User: The target is a luciferase domain-containing protein from Streptomycetaceae, with this sequence: MTSPKRSGHPPLVSTDLPVEQLTQSAPVPLQERLRLAFAGLPGVQLGPSFVCVPGTRAGHLAPTVAHGPLEAFLAGTEFGHLHPPYDGSVHLMLPGPVAGRVVADGWGEPAQPPGSVLVYGPRDDEEAETVRELVLASYRFACGDDVPAPEGAAAPDGGDAARIVSAM
The starting minibinder is: MKYPRDDIKYQFLKNSIYFYINRGYNYEEILKKIKKKYKYNKKFMPKDFADDVYDVYLEVLDEIKKR

Predicted complex (target, then binder):
């Protein structure tokens, strides 16, 4: 993670299902930037969601690259999705430690199913870059690329976005 | 088959079934996992959903055996 915390108060989110972000909506150009980032990931095809309302653009991973654990997927090979433009938030599966950090730093809140995160829509270019990094983290999780930290090295944890915990 | 082959929902269902078959799941296990989506969407489960999943499951098995 290259940003420490999301600034300001959290947005208002509905209590009804499906959960909607009601305030601080992402500008449409930033939503489009995220959509293009999603669509450009190798092996990803955007389309209807297995789990969310019409108008949601869901990232479905080709089975030939979907090497992540079952926890990386919402259903089938759908690993995350962008909510419709009136909402602008992003629903992602993330590794537990990453999801916890996202919530603790104010970038989102726990969502259903357990282990998923509702990531708040970005309000400016800097936030859009942070959310894009979270999309990439979710993608890597789904591909099986989340690897433990290097063996034995006393690497600092200050560069969380570049760090991967690996099995030796 | 109830879905046109060029429908993106058919493609996603088929990809998901490949994913599960490659992990050793049988039809009943795959159906359970795919049914999960209706739990979070609140949409009514179509009566013939299991049959549609089965048809695609057999199609995927046949494709794998021909390789």
């Amino acid at each position: 993670m290259t940003s420490p915390k999301r600034s300001g108060h959290p947005p208002l989110v509905s209590t009804d299902l499906p959960v909607e972000q009601l305030t601080q909506s992402a500008p449409v150009p930033l939503q489009e930037r995220l959509r293009l980032a999603f669509a450009g990931l190798p092996g990803v095809q955007l389309g209807p969601s297995f789990v969310c309302v019409p108008g949601t653009r869901a990232g479905h991973l080709a089975p030939t690259v979907a090497h992540g654990p079952l926890e990386a997927f919402l259903a089938g090979t759908e690993f995350g999705h962008l909510h419709p433009p009136y909402d602008g938030s992003v629903h992602l599966m993330l590794p537990g430690p990453v999801a916890g950090r996202v919530v603790a730093d104010g970038w989102g809140e726990p969502a259903q199913p357990p282990g998923s995160v509702l990531v708040y829509g970005p309000r400016d270019d800097e936030e859009a870059e942070t959310v894009r990094e979270l999309v990439l983290a979710s993608y890597r999780f789904a591909c099986g690329d989340d690897v433990p930290a290097p063996e034995g090295a006393a690497a600092p944890d200050g560069g969380d976005a570049a760090r991967i915990v690996s099995a030796m | 088959m109830k879905y046109p082959r060029d429908d993106i929902k058919y493609q996603f269902l088929k990809n998901s079934i490949y994913f599960y078959i490659n992990r050793g799941y049988n039809y009943e296990e795959i159906l359970k996992k795919i049914k999960k989506k209706y739990k979070y969407n609140k949409k009514f489960m179509p009566k013939d959903f299991a049959d549609d999943v089965y048809d695609v499951y057999l199609e995927v098995l046949d494709e794998i055996k021909k390789r």

Expert: All structures and binding effects described here come from structure-based prediction, and none is a measurement.

User: The first candidate is Y20Q/K37L, in the binder's helices 1 and 2. What do the old residues touch, and what happens?

Expert: The starting design has no reliable position on the target, so neither has a known partner. This candidate is less likely to bind, by the model. Its placement is uncertain too, so contacts cannot explain the drop, and the start remains the baseline.

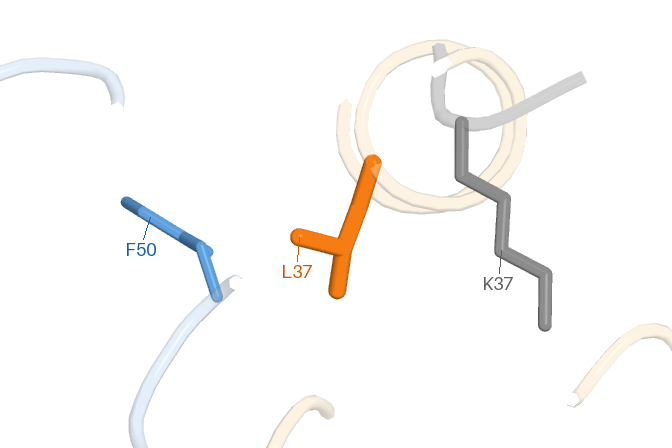
K37L near target F50, with the old binder overlaid on the new pose; close-ups show old side chains in gray, new ones in orange and target residues in blue. Each close-up shows one of several predicted models, with close polar atoms joined by dashes; only those that persist from model to model count as bonds in the text.

User: What about N15Q/F19H, both in helix 1 and likewise without known partners?

Expert: The pair is expected to reduce affinity and is dropped. No dependable pose emerges. Histidine is more polar than phenylalanine, but there is no interface against which to judge that.

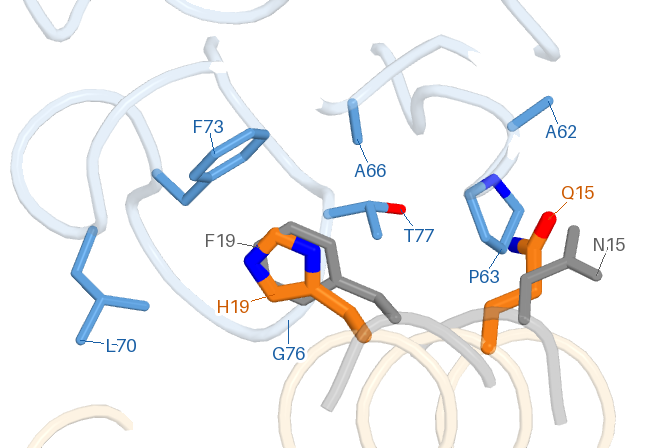
N15Q/F19H with target P63, A66, L70, F73, G76 and T77.

User: And Y18T/F19R, replacing adjacent aromatic rings on that unplaced helix?

Expert: By the model, binding is less likely than for the baseline. The binder still finds no settled site, leaving the cause open.

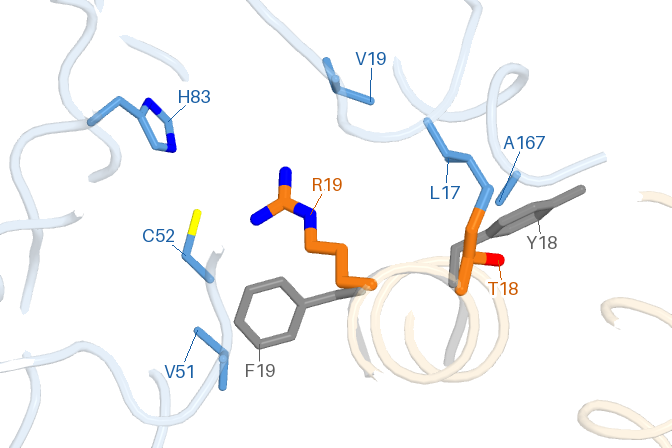
Y18T/F19R near target L17, V19, V51 and C52, with the old binder overlaid on the new pose.

User: S16L/Y20L puts leucines a turn apart on helix 1, where contacts are also unknown. How does it fare?

Expert: It is expected to reduce affinity, so the start stays. The added aliphatic surface brings no trustworthy docking position, and no structural reason can be given.

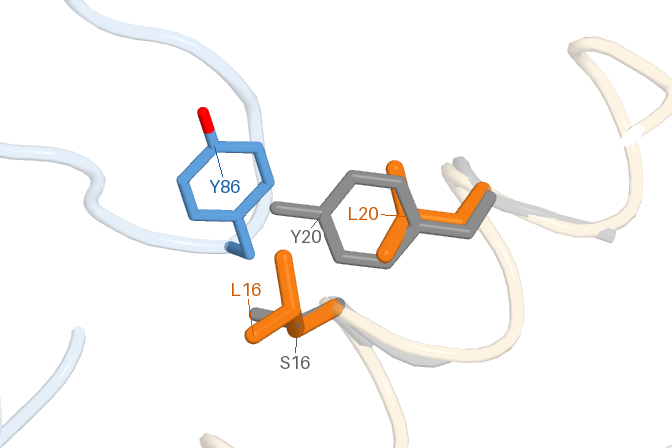
S16L/Y20L near target Y86, with the old binder overlaid on the new pose.

User: I8F/K33Y adds a ring to each of the first two helices, again at positions with no assigned partners. What follows?

Expert: Predicted affinity is about unchanged. The pose remains unresolved, and neither swap is kept.

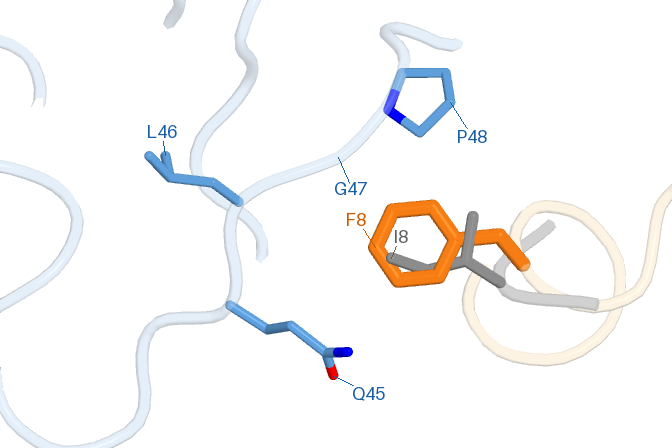
I8F with target Q45, L46, G47 and P48.

User: Next is K37Q/N41I, a turn apart on helix 2, with no known contacts for either old residue.

Expert: This candidate is far more likely to bind, by the model, and becomes the baseline. The binder now has a defined pose. Its Q37 hydrogen-bonds to the backbone of target F50, and both Q37 and I41 rest against target V51. A neutral amide and a branched hydrocarbon plausibly suit this hydrophobic loop, though the credit cannot be divided between them.

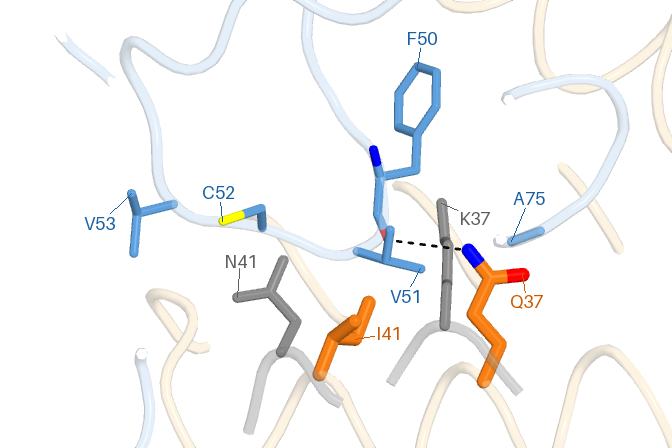
K37Q/N41I with target F50, V51, C52, V53 and A75.

User: What about I8E/Y18E in helix 1? Binder I8 only grazes target Q45, and Y18 has no lasting contact.

Expert: Expected affinity stays about level, so the baseline holds. E8 lies against target P48, while E18 finds no regular partner. Binder F12 also picks up P48 as K9 lets it go. Positions 8 and 18 appear peripheral enough to tolerate charge.

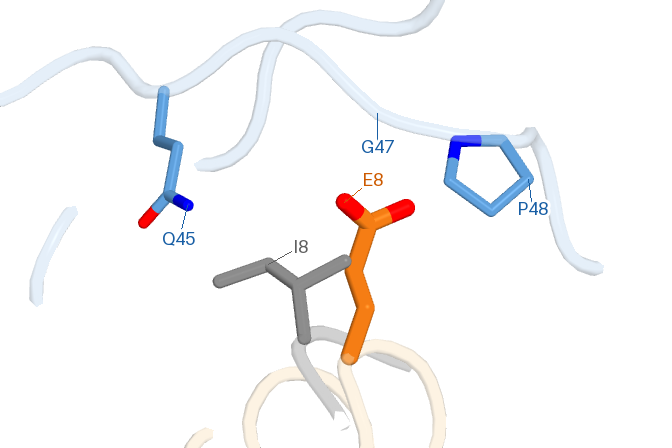
I8E with target Q45, G47 and P48.

User: Y18E/F19M pairs that glutamate with a swap at binder F19, which sits against target A66, L70, F73, G76 and T77. What does the model say?

Expert: The pair is expected to enhance affinity, and both swaps carry forward. E18 meets target P63, and M19 keeps A66, F73 and T77. Binder S16 gains a hydrogen bond to the target's T77 backbone, while Y20 loses its bond to target G76 and Q37 loses its hold on F50 and V51. Flexible methionine may let helix 1 seat better than a rigid ring does. Y18E brought no gain alongside I8E, which points toward M19 without isolating it.

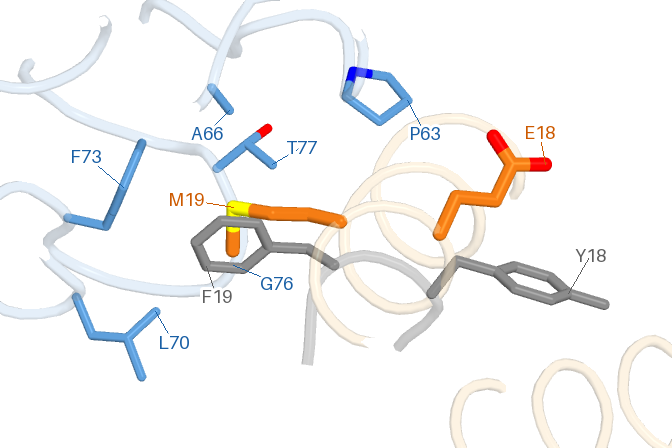
Y18E/F19M with target P63, A66, L70, F73, G76 and T77.

User: Now N15M/I41N. Binder N15 leans on target P63, and I41 by now only brushes F50 and V51.

Expert: The model makes this one less likely to bind, and it is set aside. M15 reaches target H60 and L61 as well as P63, and N41 hydrogen-bonds to the V51 backbone. However, binder Y40 loses target V51 and binder M45 loses F50. The new contacts may come at the expense of the fit around that loop, though either swap could be responsible.

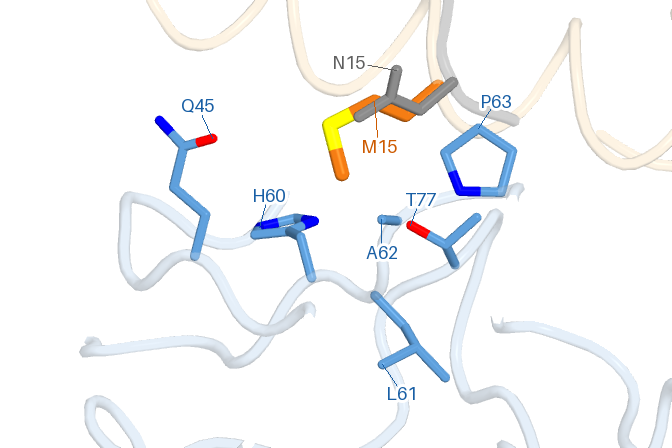
N15M with target Q45, H60, L61, A62, P63 and T77.

User: How about K9E/M45E? Binder K9, in helix 1, lies along target P48 and F50, and M45, in a loop, covers F50, V51 and C52.

Expert: These swaps are expected to reduce affinity and are not adopted. E9 keeps the lysine's partners, but E45 merely skims target S49 through C52. A carboxylate is costly to bury against nonpolar side chains, so losing the methionine is the likelier cause, although the charge reversal at position 9 may contribute.

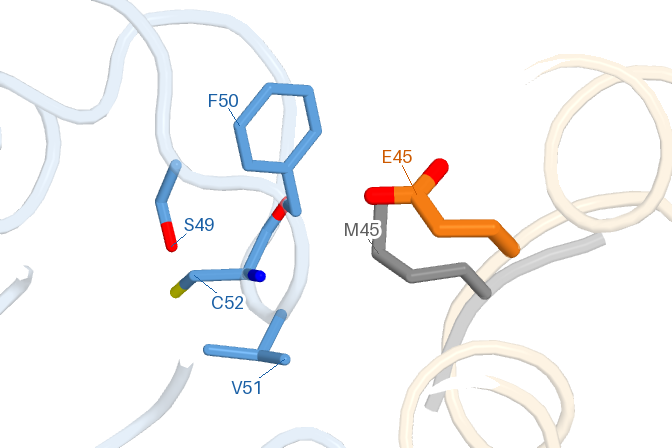
M45E with target S49, F50, V51 and C52.

User: K9R/F12L changes the same lysine along with binder F12, which contacts target Q45, G47, F50 and H60. What is the result?

Expert: It is about as likely to bind as the baseline, by the model, and is not kept. R9 retains target P48 and F50, while the smaller L12 holds only F50 and H60. Elsewhere, binder M19, R23 and F44 gain target P63, H67 and Q112, respectively. Those gains may offset the lost reach, or the retained hydrophobic contact may simply be enough.

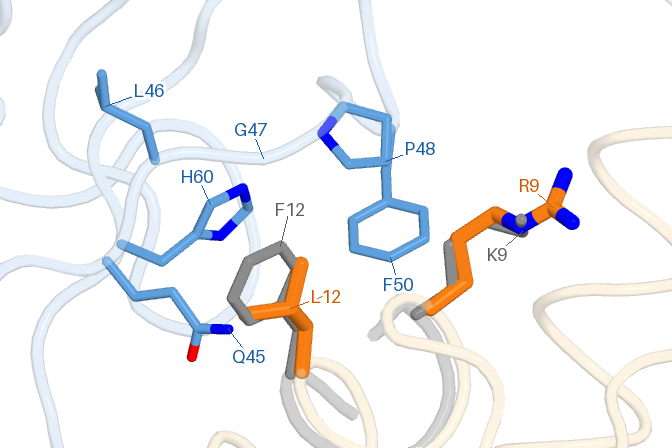
K9R/F12L with target Q45, G47, P48, F50 and H60.

User: Consider I41N/V56A. Binder I41 makes glancing contact with target F50 and V51, and V56, in helix 3, has no steady partner on the target.

Expert: This candidate is more likely to bind, by the model, and becomes the baseline. The restored N41 hydrogen-bonds to the backbone of target F50 and sits against V51, while A56 stays off the interface. Binder Y3 gains target F50, Q37 regains V51 but loses a bond to G76, and Y40 bonds to the Q112 backbone. Asparagine can satisfy exposed backbone in a way isoleucine cannot. Still, I41N fared worse alongside N15M, so the partner swap matters, and A56 could be helping through the binder's own packing.

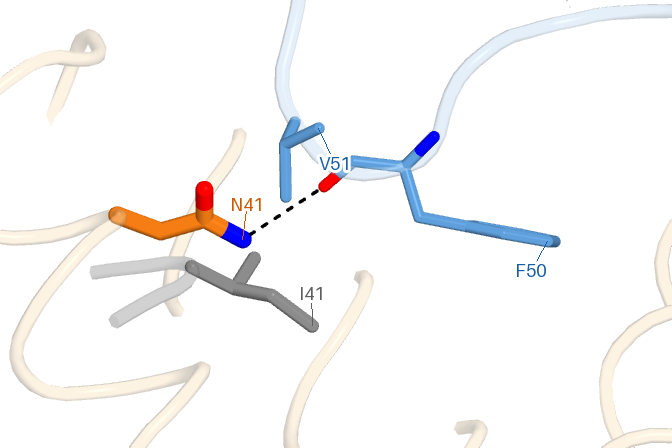
I41N with target F50 and V51.

User: What of S16G/K43L? Binder S16 touches target G76 and hydrogen-bonds to the T77 backbone, while K43, in helix 2, just reaches target L17.

Expert: Affinity is expected to fall, so the baseline stands. G16 only grazes G76 and T77, and L43 has no consistent contact. Binder L13 also loses target F50, and Q37 and Y40 lose V51. Glycine removes the serine hydroxyl and tends to destabilize helices, either of which could hurt, though K43L may share the blame.

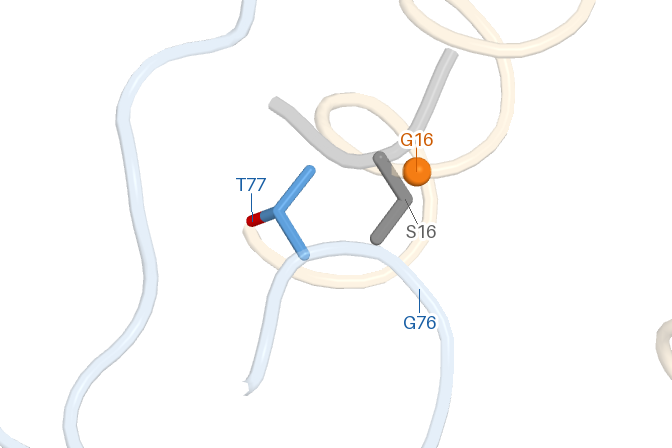
S16G near target G76 and T77, with the old binder overlaid on the new pose.

User: Then N15M/Y38F. Binder N15 still meets target P63, and Y38, in helix 2, makes no sustained contact.

Expert: By the model, this pair is less likely to bind and is left behind. M15 adds target H60, and F38 settles against F50, V51 and A75. Meanwhile binder L13 comes away from target F50, and Q37 and Y40 from V51. The swapped residues touch more of the target, but apparently by displacing a better arrangement.

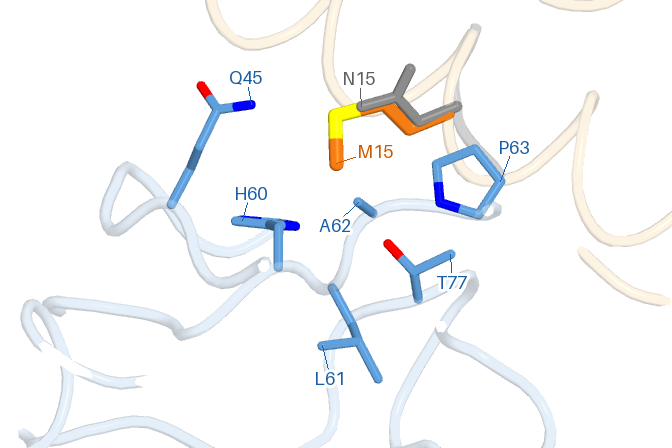
N15M with target H60, L61, A62, P63 and T77.

User: And N15M/N22L? Both helix 1 asparagines touch target P63, N22 only faintly.

Expert: The combination is expected to reduce affinity, and it is not carried forward. M15 again spans target H60 and P63, while L22 remains as marginal as the asparagine. The same binder contacts with F50 and V51 disappear. With little changing at position 22, the longer side chain at 15 is a reasonable suspect for shifting the binder.

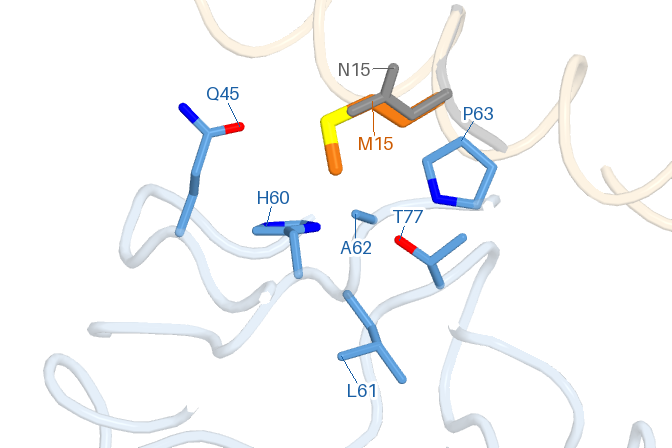
N15M with target H60, L61, A62, P63 and T77.

User: How does Y38F/K43L do, given that binder Y38 has no regular partner and K43 only skims target L17?

Expert: It comes out less likely to bind in the model, leaving the baseline in place. F38 contacts target F50 and A75, and L43 holds nothing steadily. Binder L13 loses target F50, Q37 loses V51, and F44 loses L17. Making this part of helix 2 more hydrophobic seems to rearrange the interface unhelpfully, and similar losses evidently occur without N15M.

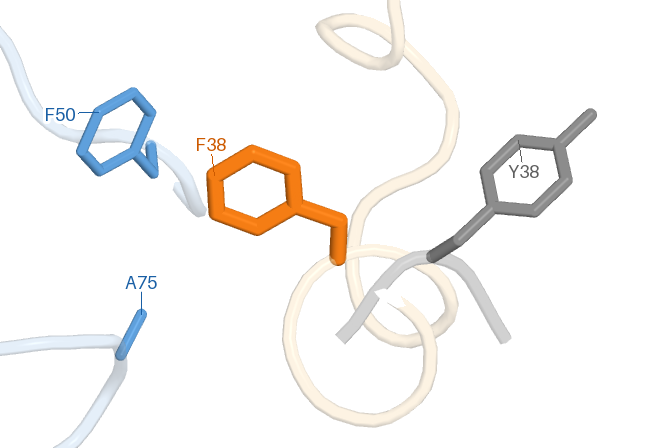
Y38F with target F50 and A75.

User: What happens with N15M/K43L, replacing the binder residues that rest on target P63 and brush target L17?

Expert: This is expected to reduce affinity sharply, and both swaps are discarded. M15 touches target H60 and P63, and L43 now lies against V51. Binder Q37 and Y40 lose V51, and L13 loses F50. Each swap has accompanied a decline in every pairing, so their costs may add up, but the contacts do not explain why this drop is so large.

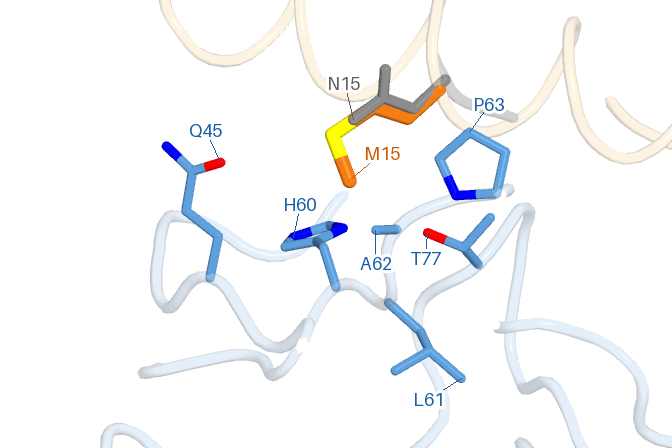
N15M with target H60, L61, A62, P63 and T77.

User: What about Q37K/F49Y? Binder Q37 sits against target V51 and A75, and F49, in helix 3, against target F50.

Expert: Binding becomes less likely, by the model, so the baseline is retained. The restored K37 hydrogen-bonds to the backbone of target F73 and touches L74 and A75, but not V51. Y49 has no stable contact, and binder Y40 loses V51 and its bond to the Q112 backbone. Lysine may draw helix 2 away from the hydrophobic loop, and the tyrosine hydroxyl may be unwelcome beside F50, but the two effects cannot be separated.

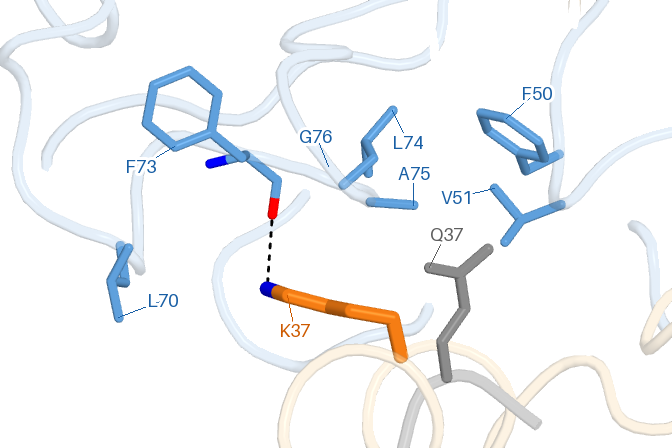
Q37K with target F50, V51, L70, F73, L74, A75 and G76.

User: Which design is best overall?

Expert: The baseline established by I41N/V56A, which is far more likely to bind than the start, by the model, and has a confidently predicted interface. With position 41 back to asparagine, its net swaps are Y18E/F19M/K37Q/V56A.
Its sequence is: MKYPRDDIKYQFLKNSIEMYINRGYNYEEILKKIKKQYKYNKKFMPKDFADDVYDAYLEVLDEIKKR

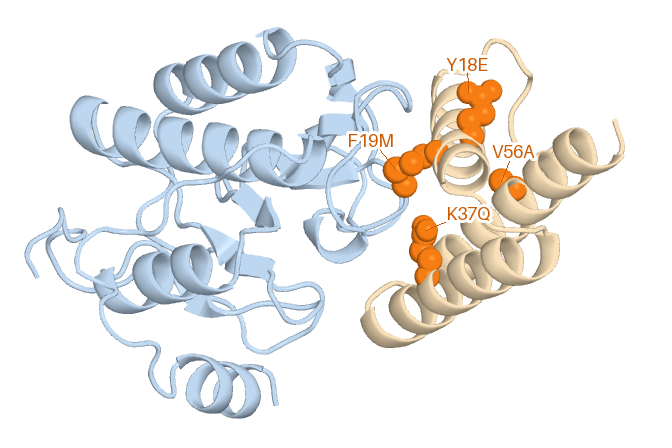
The final complex, with the target in pale blue, the binder in pale orange and side chains that differ from the start as orange spheres.

User: So what does this target want from a binder?

Expert: The predictions favor a nonpolar cradle for the target's F50–V53 loop. Binder Y3, K9, F12, L13, F49 and V53 surround target F50, while Q37, Y40, N41 and M45 cover V51. Positions 45 and 49 seem best kept hydrophobic, and neutral amides suit 37 and 41, with N41 bonding to the loop's backbone. Arginine at 9 and leucine at 12 appear tolerated together.

Along helix 1, the predictions favor asparagine at 15 beside target P63, serine at 16 for the T77 backbone, and flexible, nonpolar methionine at 19 against A66, F73 and T77. Binder R23 bonds to the backbone of target A66 and G68, and on the other flank the aromatic Y40 and F44 engage target Q112.

They disfavor charge at binder positions 37 and 45, glycine at 16, tyrosine at 49, and added hydrophobicity at 15, 38 and 43, although each of these is seen only in a pair of swaps. Above all, they weigh against new contacts that come at the cost of the existing grip on target F50 and V51.